# Shaping an antibody Fv against an HxlR-type helix-turn-helix protein

The target is an HTH hxlR-type domain-containing protein from Cuniculiplasma.

Target sequence: MMMNTVNKNQEICPIVETIKVIGGKWELTIIRYLSDRPMRFNELLRNAHGISSRTLSRILKILMEKGLVKRELISLQPVVVLYSLTESGSEIRPVIDALRKWGEKYITSGENTIY

Starting Fv, numbered sequentially along each chain: VH: QVQLQQSGAELVKPGASVKLSCKASGYSFTFFFMYWVKQRPGQGLEWIGEINPEVGVTNFNEKFKSKATLTVDKSSSTAYMQLSSLTSEDSAVYYCTRYQYDDYWGQGTLVTVSA VL: DIQMTQSPASLSVSVGETVTITCRASENILNYLAWYQQKQGKSPQLLVYATSKLEDGVPSRFSGSGSGTQYSLKINSLQSEDFGSYYCQHLYSGSLTFGGGTKLEIK

Predicted starting complex, target first:
Amino acid sequence: MMMNTVNKNQEICPIVETIKVIGGKWELTIIRYLSDRPMRFNELLRNAHGISSRTLSRILKILMEKGLVKRELISLQPVVVLYSLTESGSEIRPVIDALRKWGEKYITSGENTIY
Amino acid sequence: QVQLQQSGAELVKPGASVKLSCKASGYSFTFFFMYWVKQRPGQGLEWIGEINPEVGVTNFNEKFKSKATLTVDKSSSTAYMQLSSLTSEDSAVYYCTRYQYDDYWGQGTLVTVSA
Amino acid sequence: DIQMTQSPASLSVSVGETVTITCRASENILNYLAWYQQKQGKSPQLLVYATSKLEDGVPSRFSGSGSGTQYSLKINSLQSEDFGSYYCQHLYSGSLTFGGGTKLEIK
């Protein structure tokens, strides 16, 4: 089951475990949107263009299980549920910023670079 | 440095429409939501709505849903707000603002609706 | 929508005094509250976010506090550049409404 990558245990453990949580197509995007403010499920679904509701549900469940996202029931009539970052979830912001800066320089530089 | 440069003052007649612009520079335009705010003379701030420039998804204050239309042009890093069916109640300064981590505001666009 | 009731609407004070401005939300907003300063003729500027976190460059004489439905902005030892208008805003859900504002004037 678990990858037995013992030869590089130190490097593989922290980076590999991080990738398992946030390394998919949508996980960092969802975290980025929740960095702005709490959002309802359908707000996230609309903003993460092309994600299915099944995929979004699975990602949110995983992020909640890892303590990065929290779900709060606000009202029962109408039912209002909000997703937001936990304190530990918010601590990934410097990583997102580094990815954005690197990507602007090396990945998207030929598409829409003004600077 | 981040800048939000808004279009110049508008003098318009009741019943007309006006389209205001907000040109962003110094950052990755699609990474952040753009918010719009109204301020009538001698009155407070009113949140109009927001747009996600990446996908064009919007969210509005109910009061402004039928009044304002928000769009973006990714190629020019410009957000737009069109105000329709103008009345004297629409005479105000309108701001664009970027929220997330750091807060930046445009200089405001004065719209005067006069017969 | 969540209503934000800000008080006082205006306040006349002298340099060196301490001021407290309050904001009441019609519902619990779970500390998703910001404070803005607007000087005459200028765009608003963020002072405090998440109830109590100071924006970079904001002097430490500003502080925010509160929880639930009750929030406050405190300005210790007012300086001449602090006069202007102050607004709270919730960033919790739905329409992201502002309070009605507080105009801070020289006595």

All structures and binding effects here are predictions from computer-built interfaces, not measurements.

## The target's strands and R37

Problem 1. Light-chain Y92, in CDR-L3, rests against I74 and L82 on the target's strands. What does Y92W do?

Solution. The modelled interaction is about as strong as before, so the starting Fv remains the working design. W92 touches only L82, and the pose shifts. Hydrogen bonds form to target D36, L34 and L85 while others to E104 and Y33 disappear, perhaps an even trade.

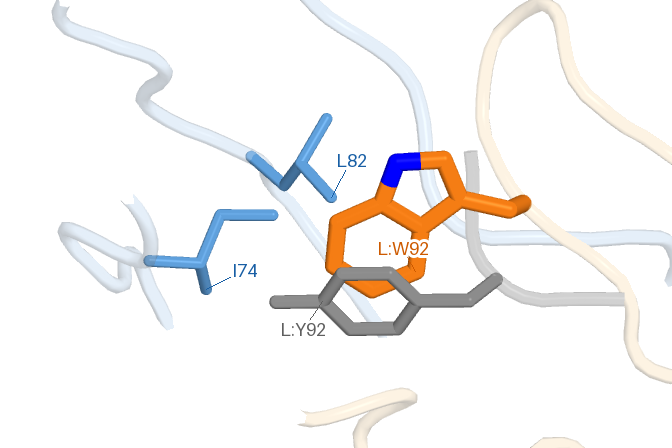
Light-chain Y92W near target I74 and L82, with the old side chain gray, the new one orange and target residues blue. The close-ups each come from a single predicted structure, whose polar contacts are dashed; some don't hold up in repeat predictions, and the text doesn't count them.

Problem 2. Heavy-chain F31, in CDR-H1, lies against target R32, I96 and R100, and its backbone hydrogen-bonds to R32. What if F31Y accompanies light-chain Y92W?

Solution. Again the modelled interaction holds level, and neither change is kept. Y31 retains the arginine contacts but leaves I96. W92 touches target I74, V80 and L82, and light-chain S93 bonds to E43, with no evident net benefit.

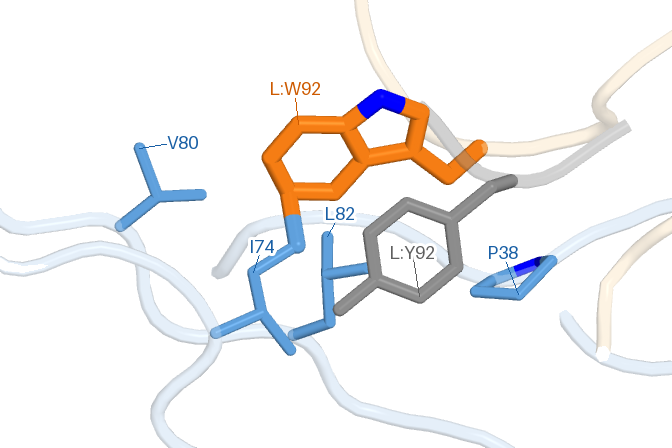
Light-chain Y92W with target P38, I74, V80 and L82.

Problem 3. Heavy-chain E50, in CDR-H2, forms a salt bridge with target R37. How does E50Y fare?

Solution. Predicted strength hardly moves, and E50 stays. The tyrosine lies against R37 and hydrogen-bonds to it and to target E43 and N47. Heavy-chain Y35 also bonds to R37, while light-chain L96 lets go. This neutral network seems to make up for the lost charge pair.

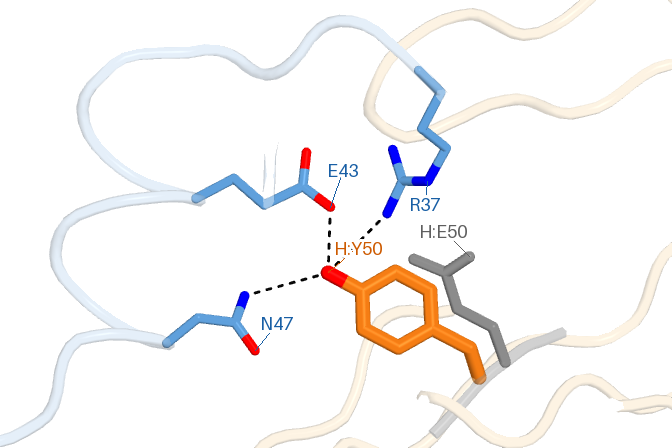
Heavy-chain E50Y with target R37, E43 and N47.

## CDR-H1 and the target's helices

Problem 4. Heavy-chain F33 sits against target Y33 and M39, heavy-chain Y27 has no steady contact, and light-chain L96 leans on target R37. What follows from heavy-chain Y27F/F33V with light-chain L96Q?

Solution. The modelled interaction gets much weaker, and the changes are dropped. No reliable pose emerges, so the new contacts are unknown. Valine may be too small to replace the ring, though the other changes could contribute.

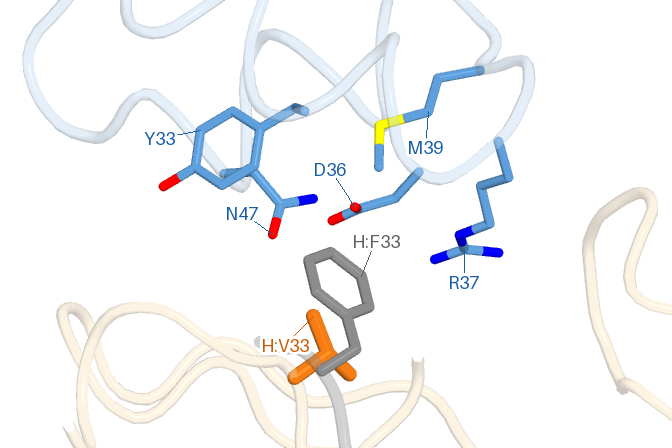
Heavy-chain F33V with target Y33, D36, R37, M39 and N47.

Problem 5. Light-chain Y32, in CDR-L1, touches target P38. What happens when light-chain Y32F joins heavy-chain F33A, at the position facing target Y33 and M39?

Solution. This pair is also discarded, with a far weaker modelled interaction and no dependable pose. Losing the F33 ring is common to both steps, which makes it a suspect without isolating it.

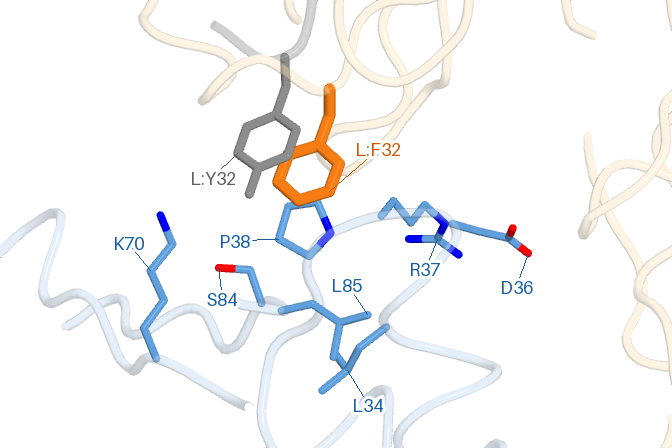
Light-chain Y32F amid target L34, D36, R37, P38 and L85.

Problem 6. Heavy-chain F31 contacts target R32, I96 and R100, heavy-chain Y99 grazes D36, and light-chain L30 just reaches E72 and I74. What do heavy-chain F31Y/Y99P and light-chain L30R do together?

Solution. The modelled interaction gets stronger, and this becomes the working design. R30 forms a salt bridge with target E72, Y31 adds a side-chain hydrogen bond to R32, and P99 has no steady contact. Heavy-chain links from S28 to E104, E54 to R32 and T58 to R46 are lost. Placing a positive charge by E72 is a plausible source of the gain, but no change is tested alone.

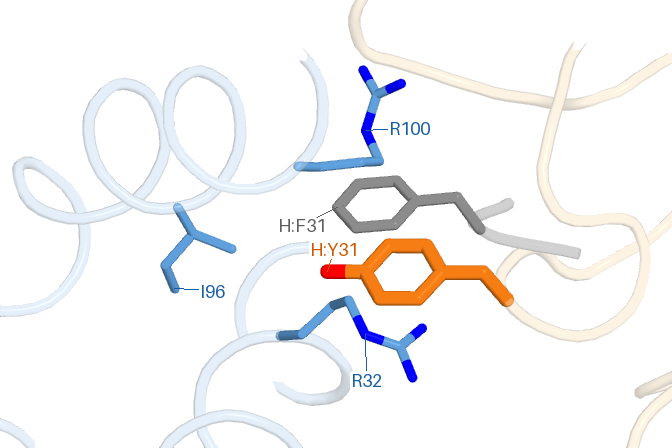
Heavy-chain F31Y with target R32, I96 and R100.

Problem 7. Heavy-chain Y27 and S28 brush target E104, S28 also brushes T108, and Y31 holds R32 and R100. How does Y27E/S28N/Y31F compare?

Solution. A much weaker modelled interaction, with no trustworthy pose, leaves the working design in place. E27 might repel target E104, or losing the aromatic ring might unsettle CDR-H1. Phenylalanine at 31 is a less likely cause, since the starting Fv accommodates it.

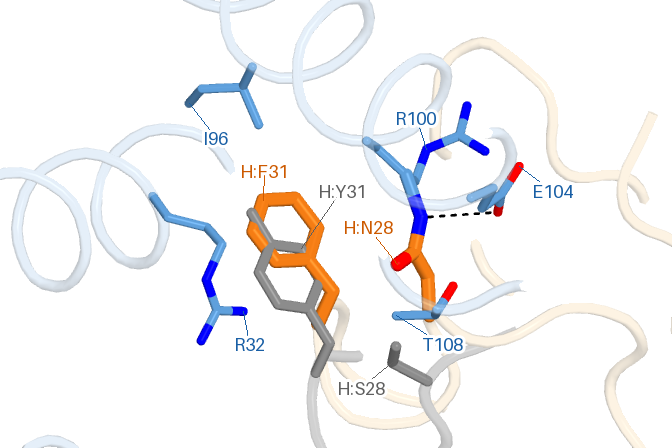
Heavy-chain Y31F and S28N with target R32, I96, R100, E104 and T108.

## CDR-H3 and neighbouring loops

Problem 8. Heavy-chain D102, in CDR-H3, forms salt bridges with target R100 and K101. Heavy-chain V55 touches H49, and Y31 contacts R32 and R100. What is the effect of Y31I/V55Y/D102W?

Solution. The modelled interaction gets weaker, so none is kept. W102 lies against target I96, D97 and R100, and Y55 spreads over N47, A48 and H49. I31 retains only the backbone bond to R32, and heavy-chain Q100 loses its bond to R93. The added bulk apparently cannot replace the charge pairs and the ring at 31.

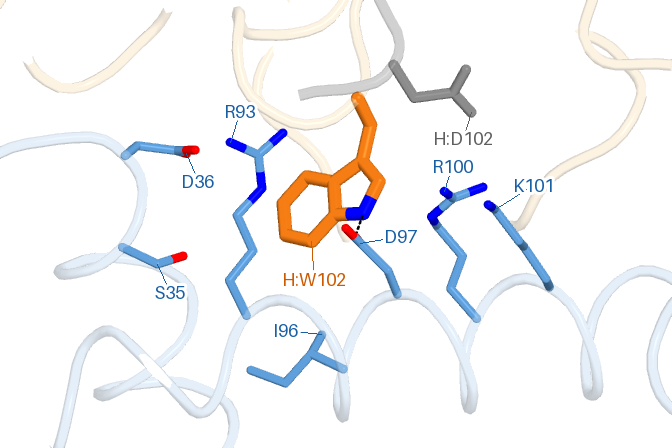
Heavy-chain D102W with target I96, D97, R100 and K101.

Problem 9. Heavy-chain Q100 touches target D36 and hydrogen-bonds to its backbone and to R93, while the side chain of heavy-chain Y31 bonds to R32. What comes of Y31F/Q100P?

Solution. The modelled interaction is essentially unchanged, and the working design stands. P100 makes no steady contact, while F31 still lies against target R32 and R100. The missing hydrogen bonds appear to contribute little.

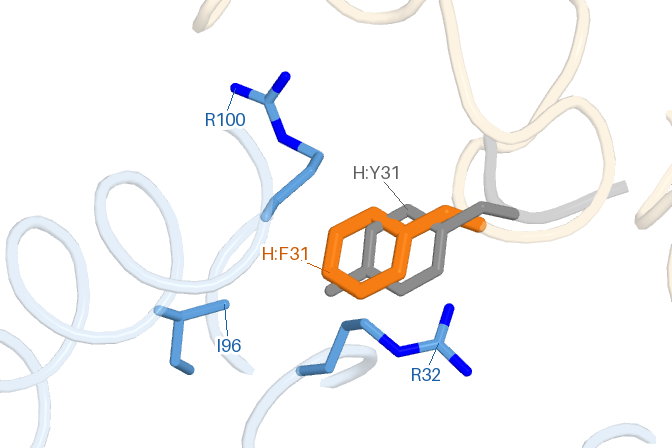
Heavy-chain Y31F with target R32, I96 and R100.

Problem 10. Heavy-chain Y101 rests on target R93 and D97, and light-chain Y92 now touches P38 and L82. What about heavy-chain Y101R with light-chain Y92W?

Solution. The modelled interaction gets much stronger, and both changes enter the working design. W92 spans target P38, E72, I74 and L82. R101 lies against R93 despite their like charges. Heavy-chain S28 regains its bond to E104, heavy-chain R98 no longer sits close to target R100, and Q100 loses its bond to R93. Broader coverage of the strands may help, but Y92W made no difference earlier, so the credit belongs to the pair in this setting.

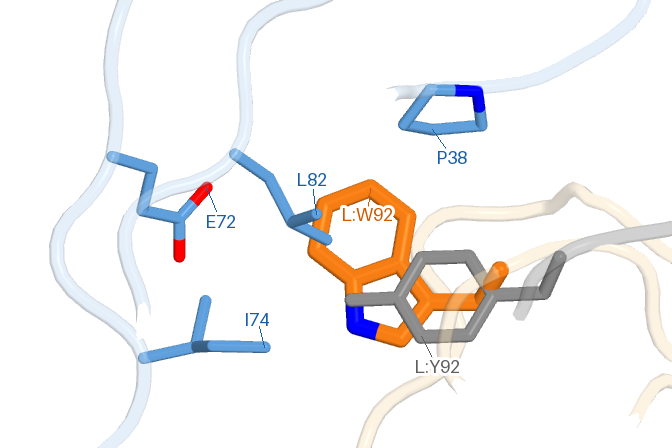
Light-chain Y92W with target P38, E72, I74 and L82.

## CDR-H2 and CDR-L3

Problem 11. Heavy-chain N52 hydrogen-bonds to target Y33 and N47. Light-chain L91 skims R37 and P38, and L96 leans on R37. What results from heavy-chain N52H with light-chain L91F/L96F?

Solution. The modelled interaction weakens sharply, no convincing pose is found, and the changes are set aside. Two new rings could crowd target R37, or histidine could disrupt the bonds made by N52.

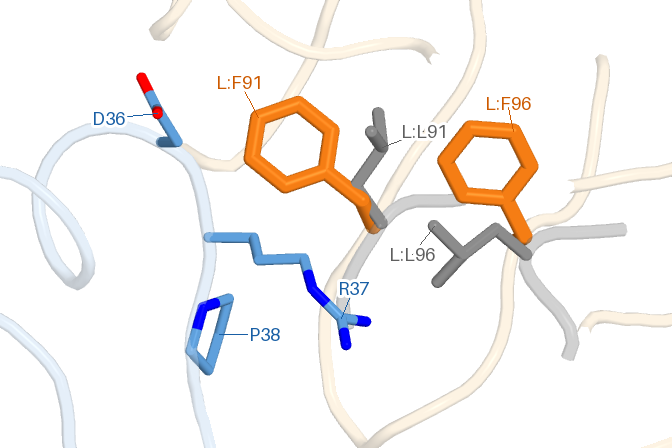
Light-chain L91F and L96F with target D36, R37 and P38.

Problem 12. Heavy-chain F33 contacts target Y33 and M39, and heavy-chain V55 contacts H49. Where does F33N/V55L lead?

Solution. It gives a far weaker modelled interaction without a reliable pose, and is not kept. Every step replacing F33 ends this way, suggesting that its large nonpolar ring matters, although other changes are always present.

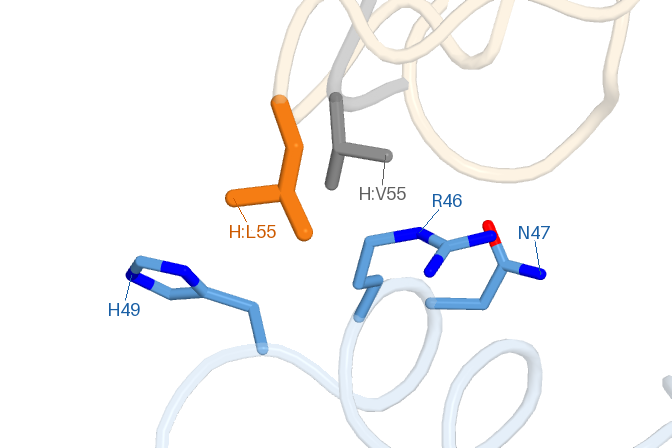
Heavy-chain V55L with target R46, N47 and H49.

Problem 13. Heavy-chain Y31 lies on target R32 and R100, heavy-chain V55 touches H49, and light-chain W92 covers P38, E72, I74 and L82. How do heavy-chain Y31F/V55N and light-chain W92F perform?

Solution. The modelled interaction gets weaker, and the working design is retained. F31 adds target I96, N55 bonds to the N47 backbone, and heavy-chain T58 bonds to R46. F92, however, no longer reaches E72 or I74. That smaller footprint may explain the decline, though V55N could share the blame.

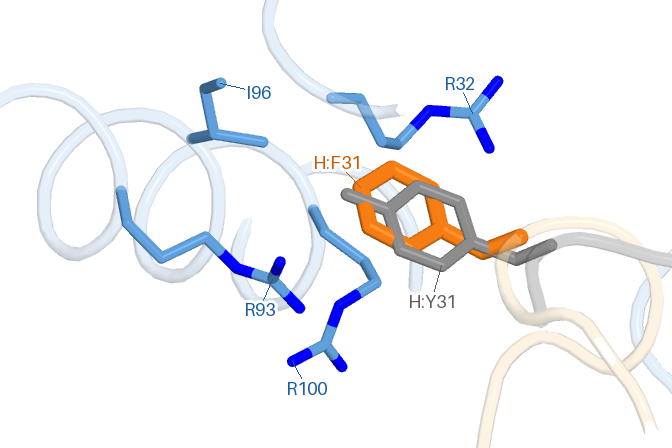
Heavy-chain Y31F with target R32, R93, I96 and R100.

## Around the target's D36

Problem 14. Heavy-chain Q100 now makes only glancing contact with target D36. What does Q100N, shorter by one methylene, do?

Solution. This single change strengthens the modelled interaction and joins the working design. N100 settles against D36, heavy-chain R101 gains a salt bridge with D36, and the T58 backbone bonds to target R46. The shorter amide may leave room for R101 to reach the acid.

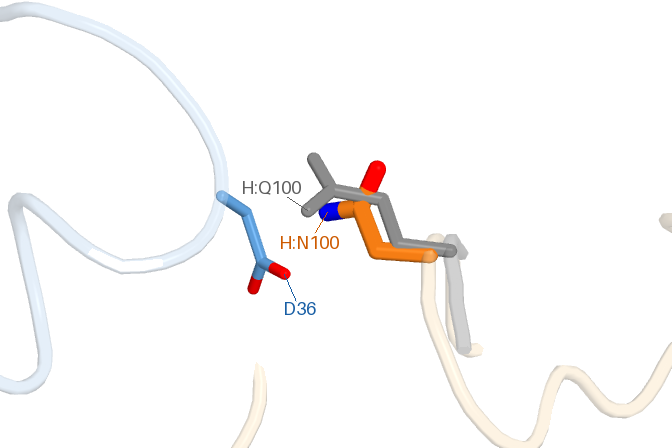
Heavy-chain Q100N beside target D36.

Problem 15. Light-chain L91 lightly contacts target D36, R37 and P38. What is the result of L91Y?

Solution. The modelled interaction stays about the same, so L91 remains. Y91 rests on R37, but heavy-chain R101 loses its links to target S35 and D36, and heavy-chain F33 loses M39. The new contact may simply offset those losses.

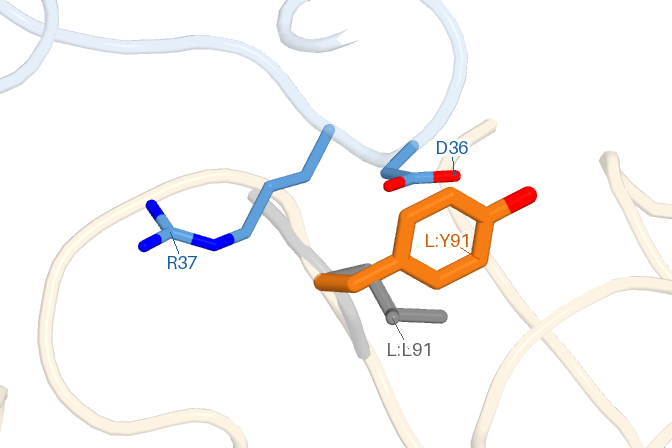
Light-chain L91Y with target D36 and R37.

## What this target wants

The best design is that of step 14, carrying heavy-chain F31Y/Y99P/Q100N/Y101R and light-chain L30R/Y92W. Its modelled interaction is much stronger than the starting Fv's, and its pose is predicted with confidence.

Final sequence: VH: QVQLQQSGAELVKPGASVKLSCKASGYSFTYFFMYWVKQRPGQGLEWIGEINPEVGVTNFNEKFKSKATLTVDKSSSTAYMQLSSLTSEDSAVYYCTRPNRDDYWGQGTLVTVSA VL: DIQMTQSPASLSVSVGETVTITCRASENIRNYLAWYQQKQGKSPQLLVYATSKLEDGVPSRFSGSGSGTQYSLKINSLQSEDFGSYYCQHLWSGSLTFGGGTKLEIK

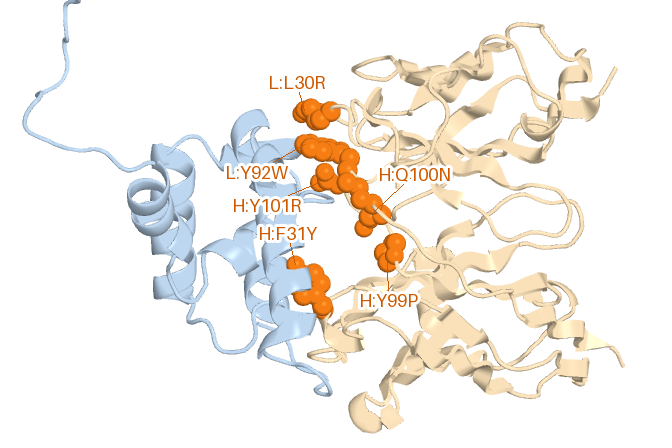
The final complex, with the target pale blue, the binder pale orange and side chains that differ from the start as orange spheres.

On the target's helices, the predictions favor an aromatic ring at heavy-chain 31 against R32 and R100, phenylalanine at heavy-chain 33 against Y33 and nearby M39, and heavy-chain N52 bonding to Y33 and N47. At the target's loop, they favor heavy-chain N100 and R101 by D36, while R37 accepts either glutamate or tyrosine at heavy-chain 50. On the strands, they favor light-chain R30 opposite E72 and, in the improved design, the broad ring of light-chain W92 across P38, I74 and L82.

The predictions discourage combinations that shrink heavy-chain F33, put an acid at heavy-chain 27, replace heavy-chain D102 with tryptophan, or alter heavy-chain N52 while adding rings around target R37. These warnings come from grouped changes, so each position's share is uncertain. Extra contacts alone often leave predicted strength unchanged, particularly when others are lost in exchange.